Engineer: What is the target, and where does the binder sit?

Analyst: It is a DUF1292 domain-containing protein from Bacillota. The binder, a nanobody, sits on a site made mostly of strands, where hydrophobic and acidic side chains mix. Every structure and outcome here is computed, with no experimental confirmation.

Engineer: The target sequence is: MTEVEVVTLEDGKDYTVVKEKQLDGITYLYLVSDDEEVAIRKVEAINGIDMIVTLDTDEEFDKVAEAFRD

The starting nanobody is: QVQLQESGGGLVMTGGSLRLSCAVSGRTDSIFFVAWFRQAPGKEREFVSGMLWSDGSTYSADSVKDRFTISRDKTKNTVYLQMNSLKPEDTAVYYCAARRSRSRYVDLSEYAYAYWGQGTQVTVSS

The two are predicted to dock like this:
Amino acid sequence: MTEVEVVTLEDGKDYTVVKEKQLDGITYLYLVSDDEEVAIRKVEAINGIDMIVTLDTDEEFDKVAEAFRD
Amino acid sequence: QVQLQESGGGLVMTGGSLRLSCAVSGRTDSIFFVAWFRQAPGKEREFVSGMLWSDGSTYSADSVKDRFTISRDKTKNTVYLQMNSLKPEDTAVYYCAARRSRSRYVDLSEYAYAYWGQGTQVTVSS
């Protein structure tokens, strides 16, 4: 249970998956880079592949960011 | 470790078809995801189509999903990109790339890929 999951984003940085939350059936990821930059992404399963994608709207972002503060 | 060699590029007319090949060799059991990227002059390299190595599940960018198909011949360790209904905007250098797993998630960033081929030029003329 202690394996660290890492993803690489478009800025070329590696991010650790620090938190995961499911909201309305969608999995969201809280990501932190080695230089402590924060990113939020969601998972879309397409053809059985769990793809990391950006959030669609500012409204979605605001909801998810609030959920991670709790 | 993993070597990738593209072939099959060339000049083709608008509406034509072309099949790219990517020969994969080395420690192929370490591969998690294989993808085609492309880079047009003056543009950033962009994801085109990819495949999970384990079961062959595929994902293609919206701009090509109706026209391009990624596939694999397991007996030859070769990955293909079948490109149909080609348009001038498909003109680019096409790259084959591979990555190992570092999570259960697939990120589409080119920076996640450790192994790259040399590229093959595709030119689509009007």

Numbering runs sequentially along each chain, without an antibody scheme, and the parent is the best design so far.

The first design has lysine in place of Tyr105 and threonine in place of Val106, both in CDR3. The tyrosine hydrogen-bonds to target Glu20 and lies against Leu29, Val43, Asp50 and Ile52. The valine touches target Ile49 and Met51 and pairs its backbone with Asp50 and Ile52. Would predicted binding rise or fall?

Analyst: Fall sharply, most likely, and no reliable pose emerges. Both substitutions put polar groups against hydrophobic surface, a plausible cost.

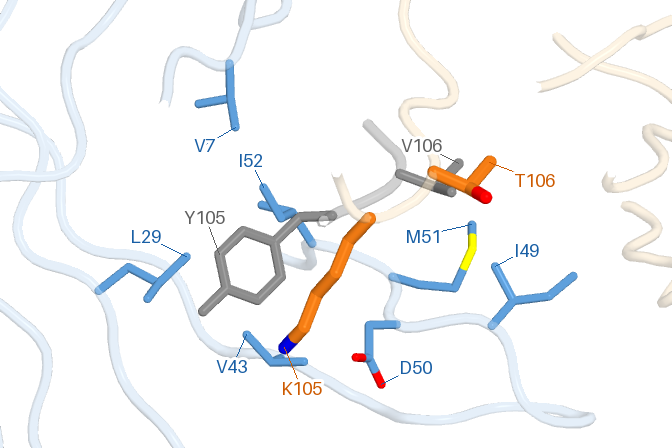
Lys105 and Thr106 laid onto the parent's pose near target Leu29, Val43, Ile49 and Met51, with old side chains gray, new ones orange and target residues blue. Here and below, any dashes link polar atoms that lie close in one sampled model; only those that persist from model to model count as bonds in the text.

Engineer: Evaluate phenylalanine in place of Ser57 and tyrosine in place of Arg104. The serine, in CDR2, bonds to the target's Asn47 backbone and touches Ile49. The arginine, in CDR3, forms salt bridges with target Glu5 and Glu20. Better, worse or equivalent?

Analyst: A far worse binder in the prediction, with no dependable placement. Tyrosine cannot form those salt bridges, which may contribute.

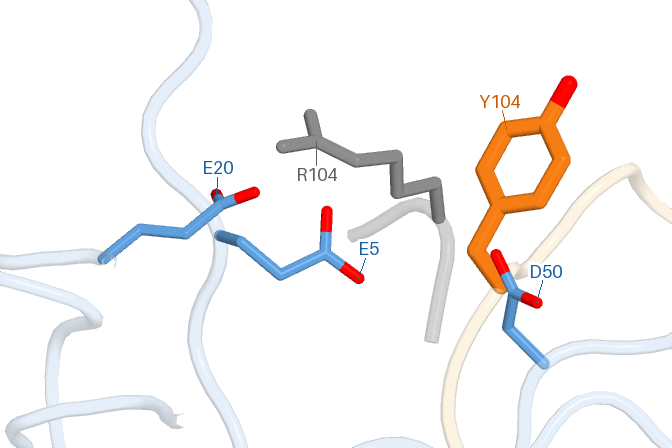
Tyrosine in place of Arg104, with target Glu5, Glu20 and Asp50.

Engineer: What verdict would you give arginine in place of Ser103, which rests on target Glu5, with glycine in place of Arg104?

Analyst: Unfavourable; predicted binding drops steeply and the pose is uncertain. A charge moved one position along may miss the glutamates, and glycine may loosen the loop.

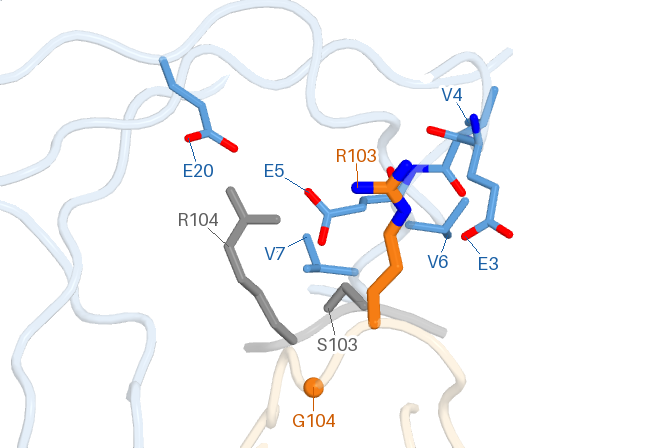
Arg103 and Gly104 laid onto the parent's pose near target Glu5 and Glu20.

Engineer: Take methionine in place of Tyr59 and lysine in place of Arg102. The CDR2 tyrosine covers target Ile46 and Met51. The CDR3 arginine pairs backbones with target Val6, hydrogen-bonds to Thr8 and forms a salt bridge with Asp14. Is binding expected to rise or fall?

Analyst: Fall, most likely, with no trustworthy pose. Lysine keeps the charge, so the cost may lie in losing arginine's forked hydrogen-bonding tip, the tyrosine ring, or both.

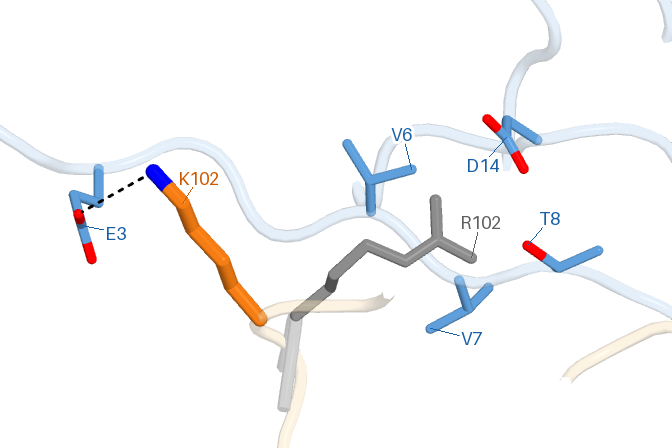
Lysine in place of Arg102, with target Val6, Thr8 and Asp14.

Engineer: Evaluate threonine in place of Leu52, a CDR2 contact with target Ile49, and glutamine in place of Tyr105, the ring against target Leu29 and Val43.

Analyst: A much worse binder, as modelled. Its position is unresolved, but both substitutions give up hydrophobic surface that probably helps seat it.

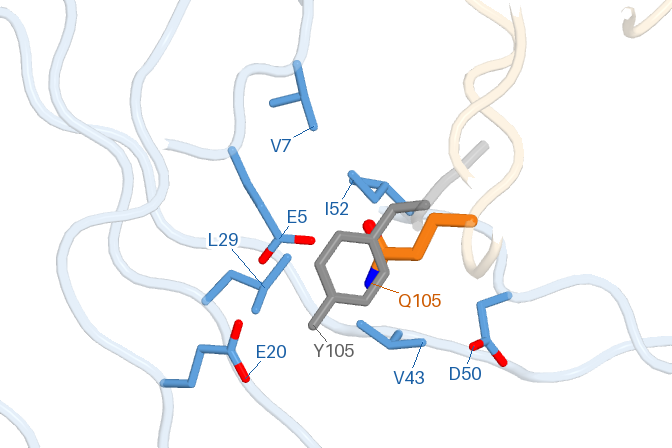
Gln105 laid onto the parent's pose near target Glu20, Leu29 and Val43.

Engineer: Your verdict on asparagine in place of Ser57, beside target Asn47, and lysine in place of Tyr105, the partner of target Glu20?

Analyst: Unfavourable; computed binding goes far down, without a settled pose. Lysine could in principle pair with that glutamate, but would probably replace the ring's packing poorly.

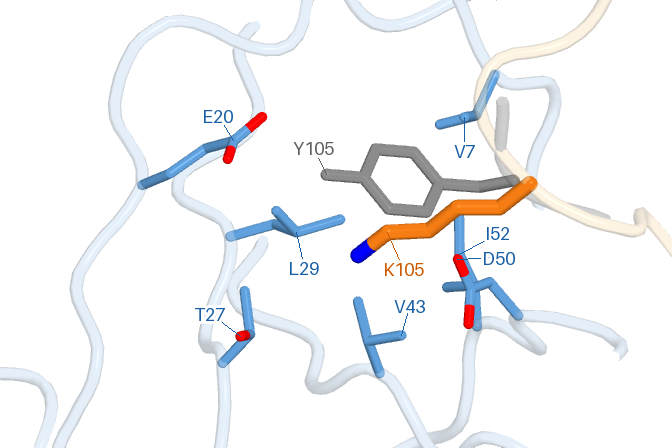
Lys105 laid onto the parent's pose near target Glu20, Leu29 and Ile52.

Engineer: Would that same asparagine raise or lower expected binding alongside aspartate in place of Val106, which touches target Ile49 and Met51?

Analyst: Lower it greatly, most likely. The new contacts are uncertain, though a negative charge should sit badly by hydrophobic residues on an acidic target.

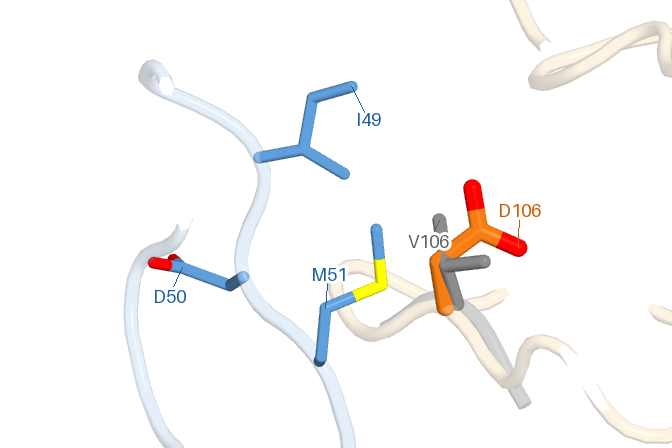
Aspartate in place of Val106, with target Ile49, Asp50 and Met51.

Engineer: Evaluate phenylalanine in place of Arg99 and valine in place of Leu108, both in CDR3. The arginine has no consistent target contact, and the leucine leans on target Met51.

Analyst: A better binder by prediction, and it becomes the parent. Phe99 also makes no lasting contact, Val108 only grazes target Met51, and binder Asp107 now lies near the like-charged target Glu10. These contacts don't explain the gain, and neither substitution can be credited alone.

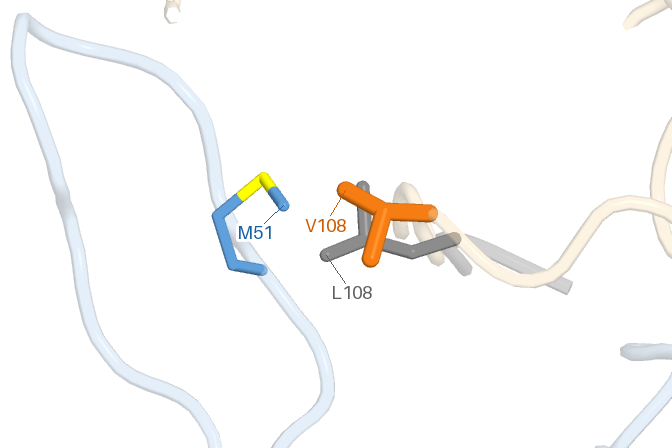
Valine in place of Leu108, with target Met51.

Engineer: What verdict for tyrosine in place of Leu52, against target Ile49, and glycine in place of Ala112, a CDR3 residue that brushes target Thr8?

Analyst: Strongly unfavourable for predicted binding, with no clear pose. The ring may crowd its neighbours, or glycine may make CDR3 too flexible.

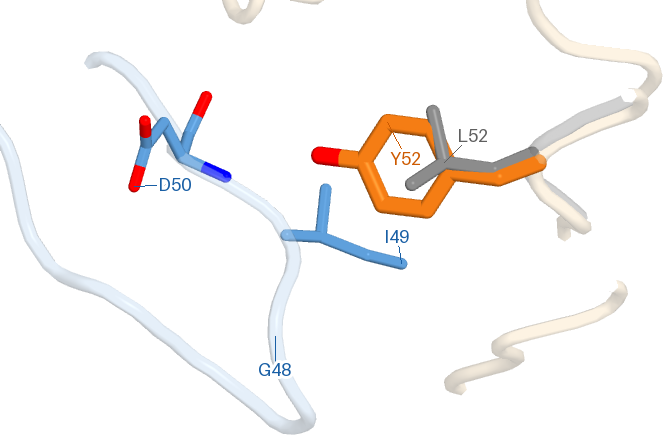
Tyr52 laid onto the parent's pose near target Gly48, Ile49 and Asp50.

Engineer: Consider arginine in place of both Tyr105 and Ser109. In this parent the tyrosine also touches target Val7, and the CDR3 serine rests on target Glu10. Higher or lower expected binding?

Analyst: Lower, most likely. Arg105 forms salt bridges with target Glu5 and Glu20, but binder Arg104 loses both, so the two seem to compete. Arg109 approaches target Arg41, a probable repulsion, and binder Arg102 loses its bond to target Thr8.

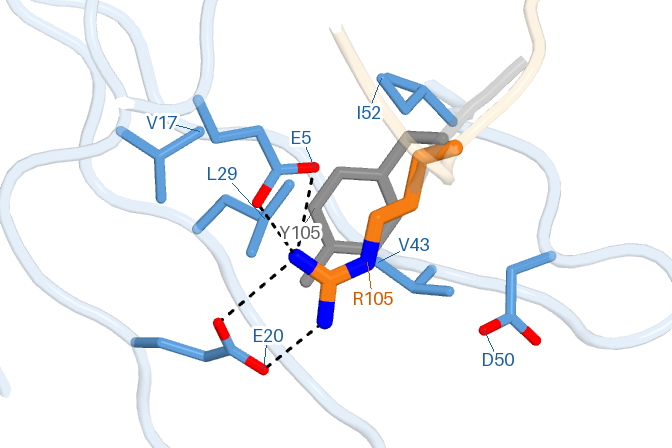
Arginine in place of Tyr105, with target Glu5, Glu20 and Val43.

Engineer: Evaluate glutamine in place of Arg104, which bridges the target's glutamates, and methionine in place of Val106, against target Ile49 and Met51.

Analyst: A far worse predicted binder that cannot be placed reliably. Glutamine lacks the charge, and methionine, though hydrophobic, may fit paired strands less well than compact, branched valine.

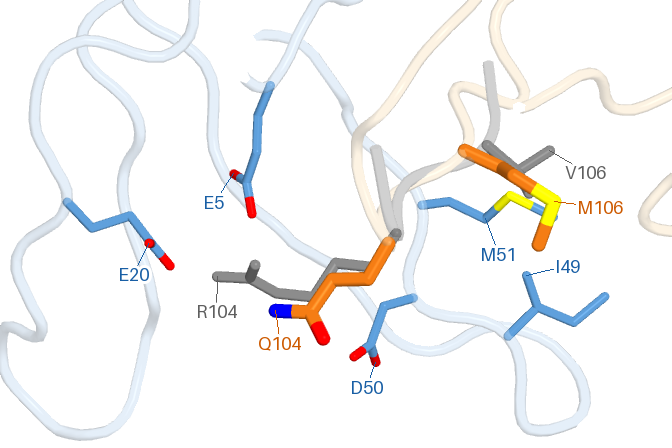
Met106 and Gln104, with target Glu5, Glu20, Ile49 and Met51.

Engineer: Your verdict on tryptophan in place of that same Arg104, with leucine in place of Ala112, at the edge of target Thr8?

Analyst: Unfavourable; modelled binding falls a long way and the pose is undetermined. Every replacement of Arg104 removes a positive charge, a plausible common cause, although each comes with another substitution.

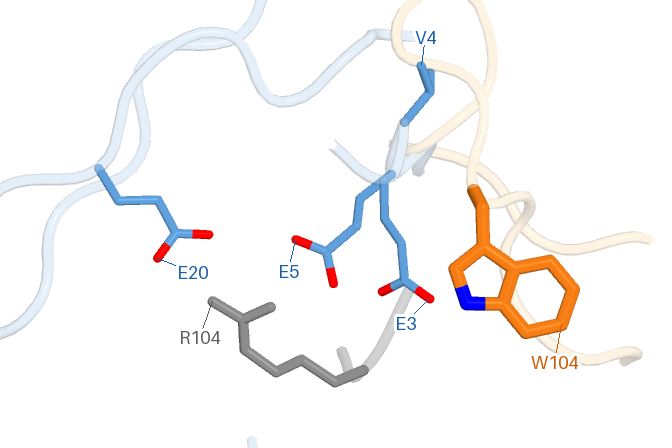
Trp104 laid onto the parent's pose near target Glu5 and Glu20.

Engineer: Would lysine in place of Arg102 and phenylalanine in place of Tyr105 raise or lower predicted binding? The old side chains hydrogen-bond to target Thr8 and Glu20, respectively.

Analyst: Lower it, most likely. Lys102 keeps target Val6 and Asp14, and Phe105 keeps target Leu29, Val43 and Ile52. Both of those hydrogen bonds vanish, along with some packing, suggesting that charge and ring do only part of the work.

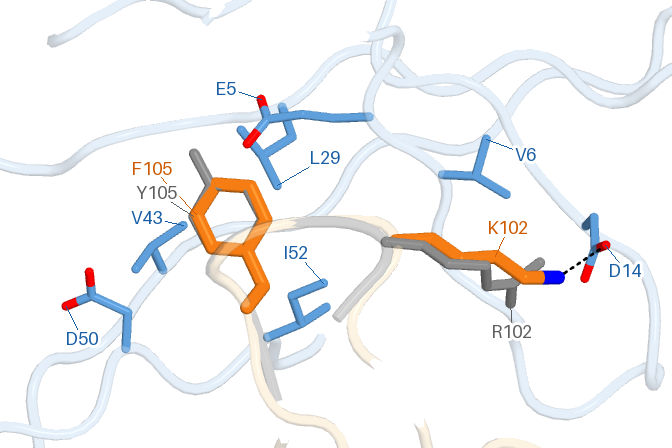
Phe105 and Lys102, with target Val6, Asp14, Leu29 and Val43.

Engineer: Evaluate valine in place of Tyr59, over target Ile46 and Met51, and methionine in place of Arg102, the partner of target Thr8 and Asp14.

Analyst: A much worse binder, computationally, with no firm pose. Methionine cannot form the salt bridge, and valine may be too short to cover the hydrophobic pair.

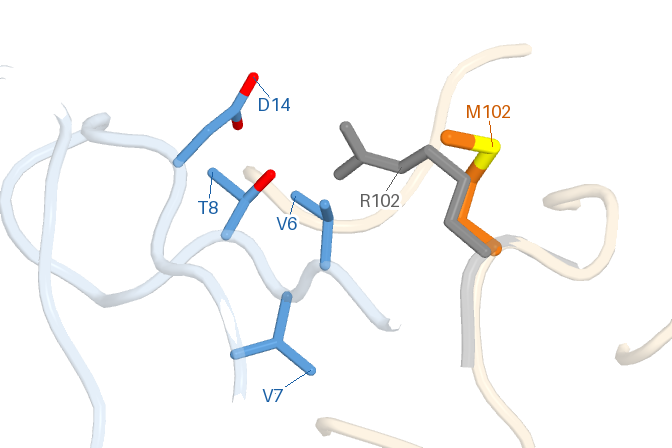
Methionine in place of Arg102, with target Val6, Thr8 and Asp14.

Engineer: What verdict for alanine in place of that Arg102, with tryptophan in place of Asp107, the CDR3 residue near target Glu10?

Analyst: Unfavourable; predicted binding goes down. Trp107 lies against target Val7 and Ile52 and bonds to the Thr8 backbone, but Ala102 holds no stable contact. Losing the arginine's network may outweigh whatever tryptophan adds.

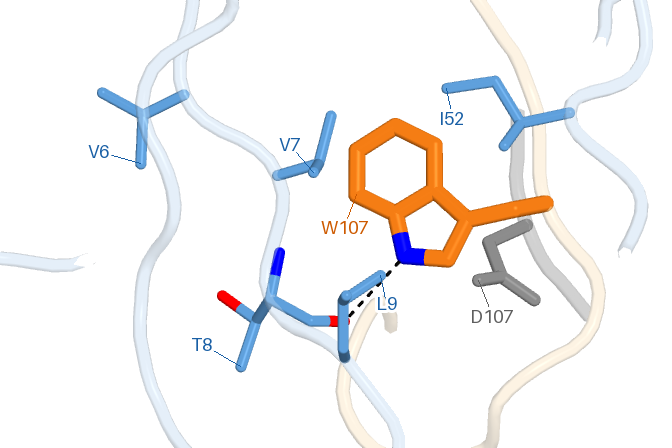
Tryptophan in place of Asp107, with target Val7, Thr8 and Ile52.

Engineer: Take serine in place of Asp107 and asparagine in place of Ser109, both old residues lying by target Glu10. Would that raise or lower expected binding?

Analyst: Raise it greatly, most likely, and this becomes the parent. Ser107 lightly contacts target Thr8 and Ile52, while Asn109 rests on target Glu10 and hydrogen-bonds to the Thr8 backbone. Relief of charge repulsion and the new bond could both help; their shares can't be separated.

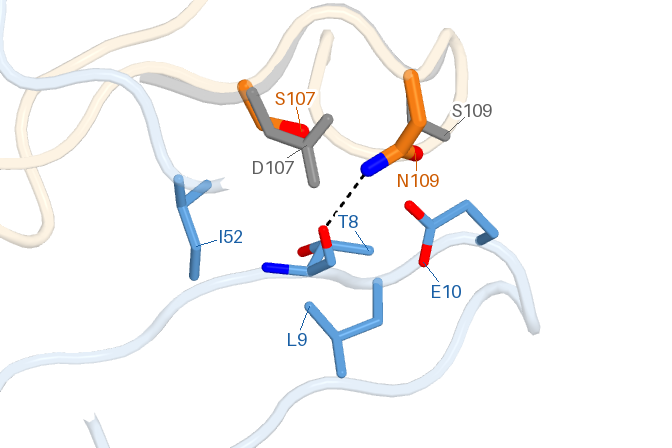
Asn109 and Ser107, with target Thr8, Glu10 and Ile52.

Engineer: Evaluate arginine in place of Tyr111, which lies on target Glu10 and Gly12, and tryptophan in place of its CDR3 neighbour Ala112, which skims target Thr8.

Analyst: A far worse binder, as predicted. Arg111 bonds to the target's Glu10 backbone, and Trp112 contacts target Val7, Thr8 and Ile52. However, binder Arg102 and Asn109 both lose their bonds to target Thr8, so the added bulk may displace more useful contacts.

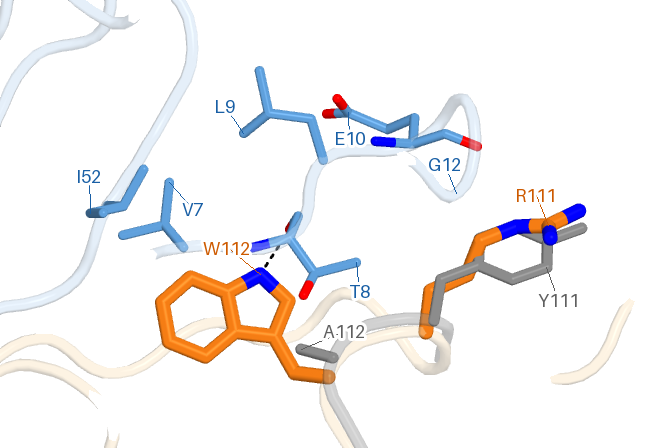
Arg111 and Trp112, with target Val7, Thr8, Glu10 and Gly12.

Engineer: Your verdict on histidine in place of Arg102, which holds target Val6, Thr8 and Asp14, and proline in place of Ser107, just touching target Thr8 and Ile52?

Analyst: Unfavourable; computed binding drops heavily. His102 only skims target Glu3 through Val6, Pro107 grazes target Thr8, and binder Arg104 loses its backbone bond to target Glu5. Histidine probably lacks the reach and charge, and proline may distort the loop.

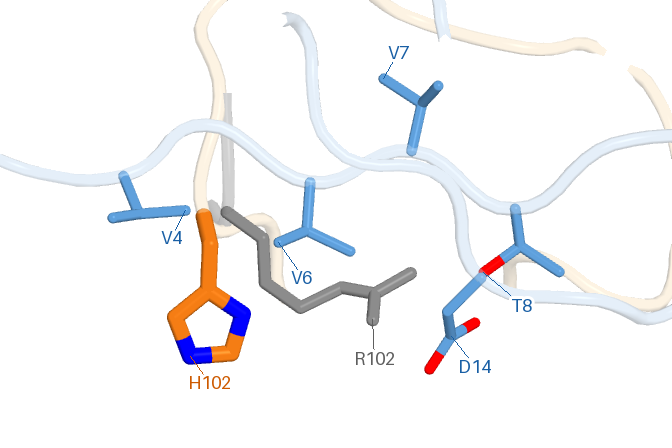
Histidine in place of Arg102, with target Val6, Thr8 and Asp14.

Engineer: Which design is best overall?

Analyst: The one carrying Phe99, Ser107, Val108 and Asn109. It has a confidently modelled interface and is predicted to bind far better than the start.

Its sequence is: QVQLQESGGGLVMTGGSLRLSCAVSGRTDSIFFVAWFRQAPGKEREFVSGMLWSDGSTYSADSVKDRFTISRDKTKNTVYLQMNSLKPEDTAVYYCAAFRSRSRYVSVNEYAYAYWGQGTQVTVSS

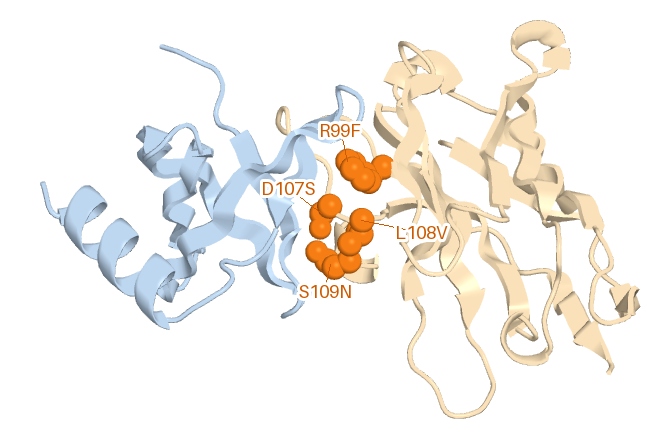
The final complex, with the target pale blue, the binder pale orange and side chains that differ from the start as orange spheres.

Engineer: What does this target want from a binder?

Analyst: The predictions favour a CDR3 that pairs its backbone with the target's strands. They favour arginine at 102 for target Thr8 and Asp14, arginine at 104 for target Glu5 and Glu20, tyrosine at 105 to cover target Leu29 and Val43 while bonding to Glu20, and valine at 106 against target Ile49 and Met51. Binder Leu52, Ser57 and Tyr59 support this from CDR2, and Tyr111 covers target Glu10 and Gly12.

Near target Glu10, they favour small, neutral, polar residues at binder positions 107 and 109. They argue against like charges facing each other, polar replacements for hydrophobic contacts, and bulk at binder position 112. Because the substitutions all come in pairs, each preference for a single position remains an inference.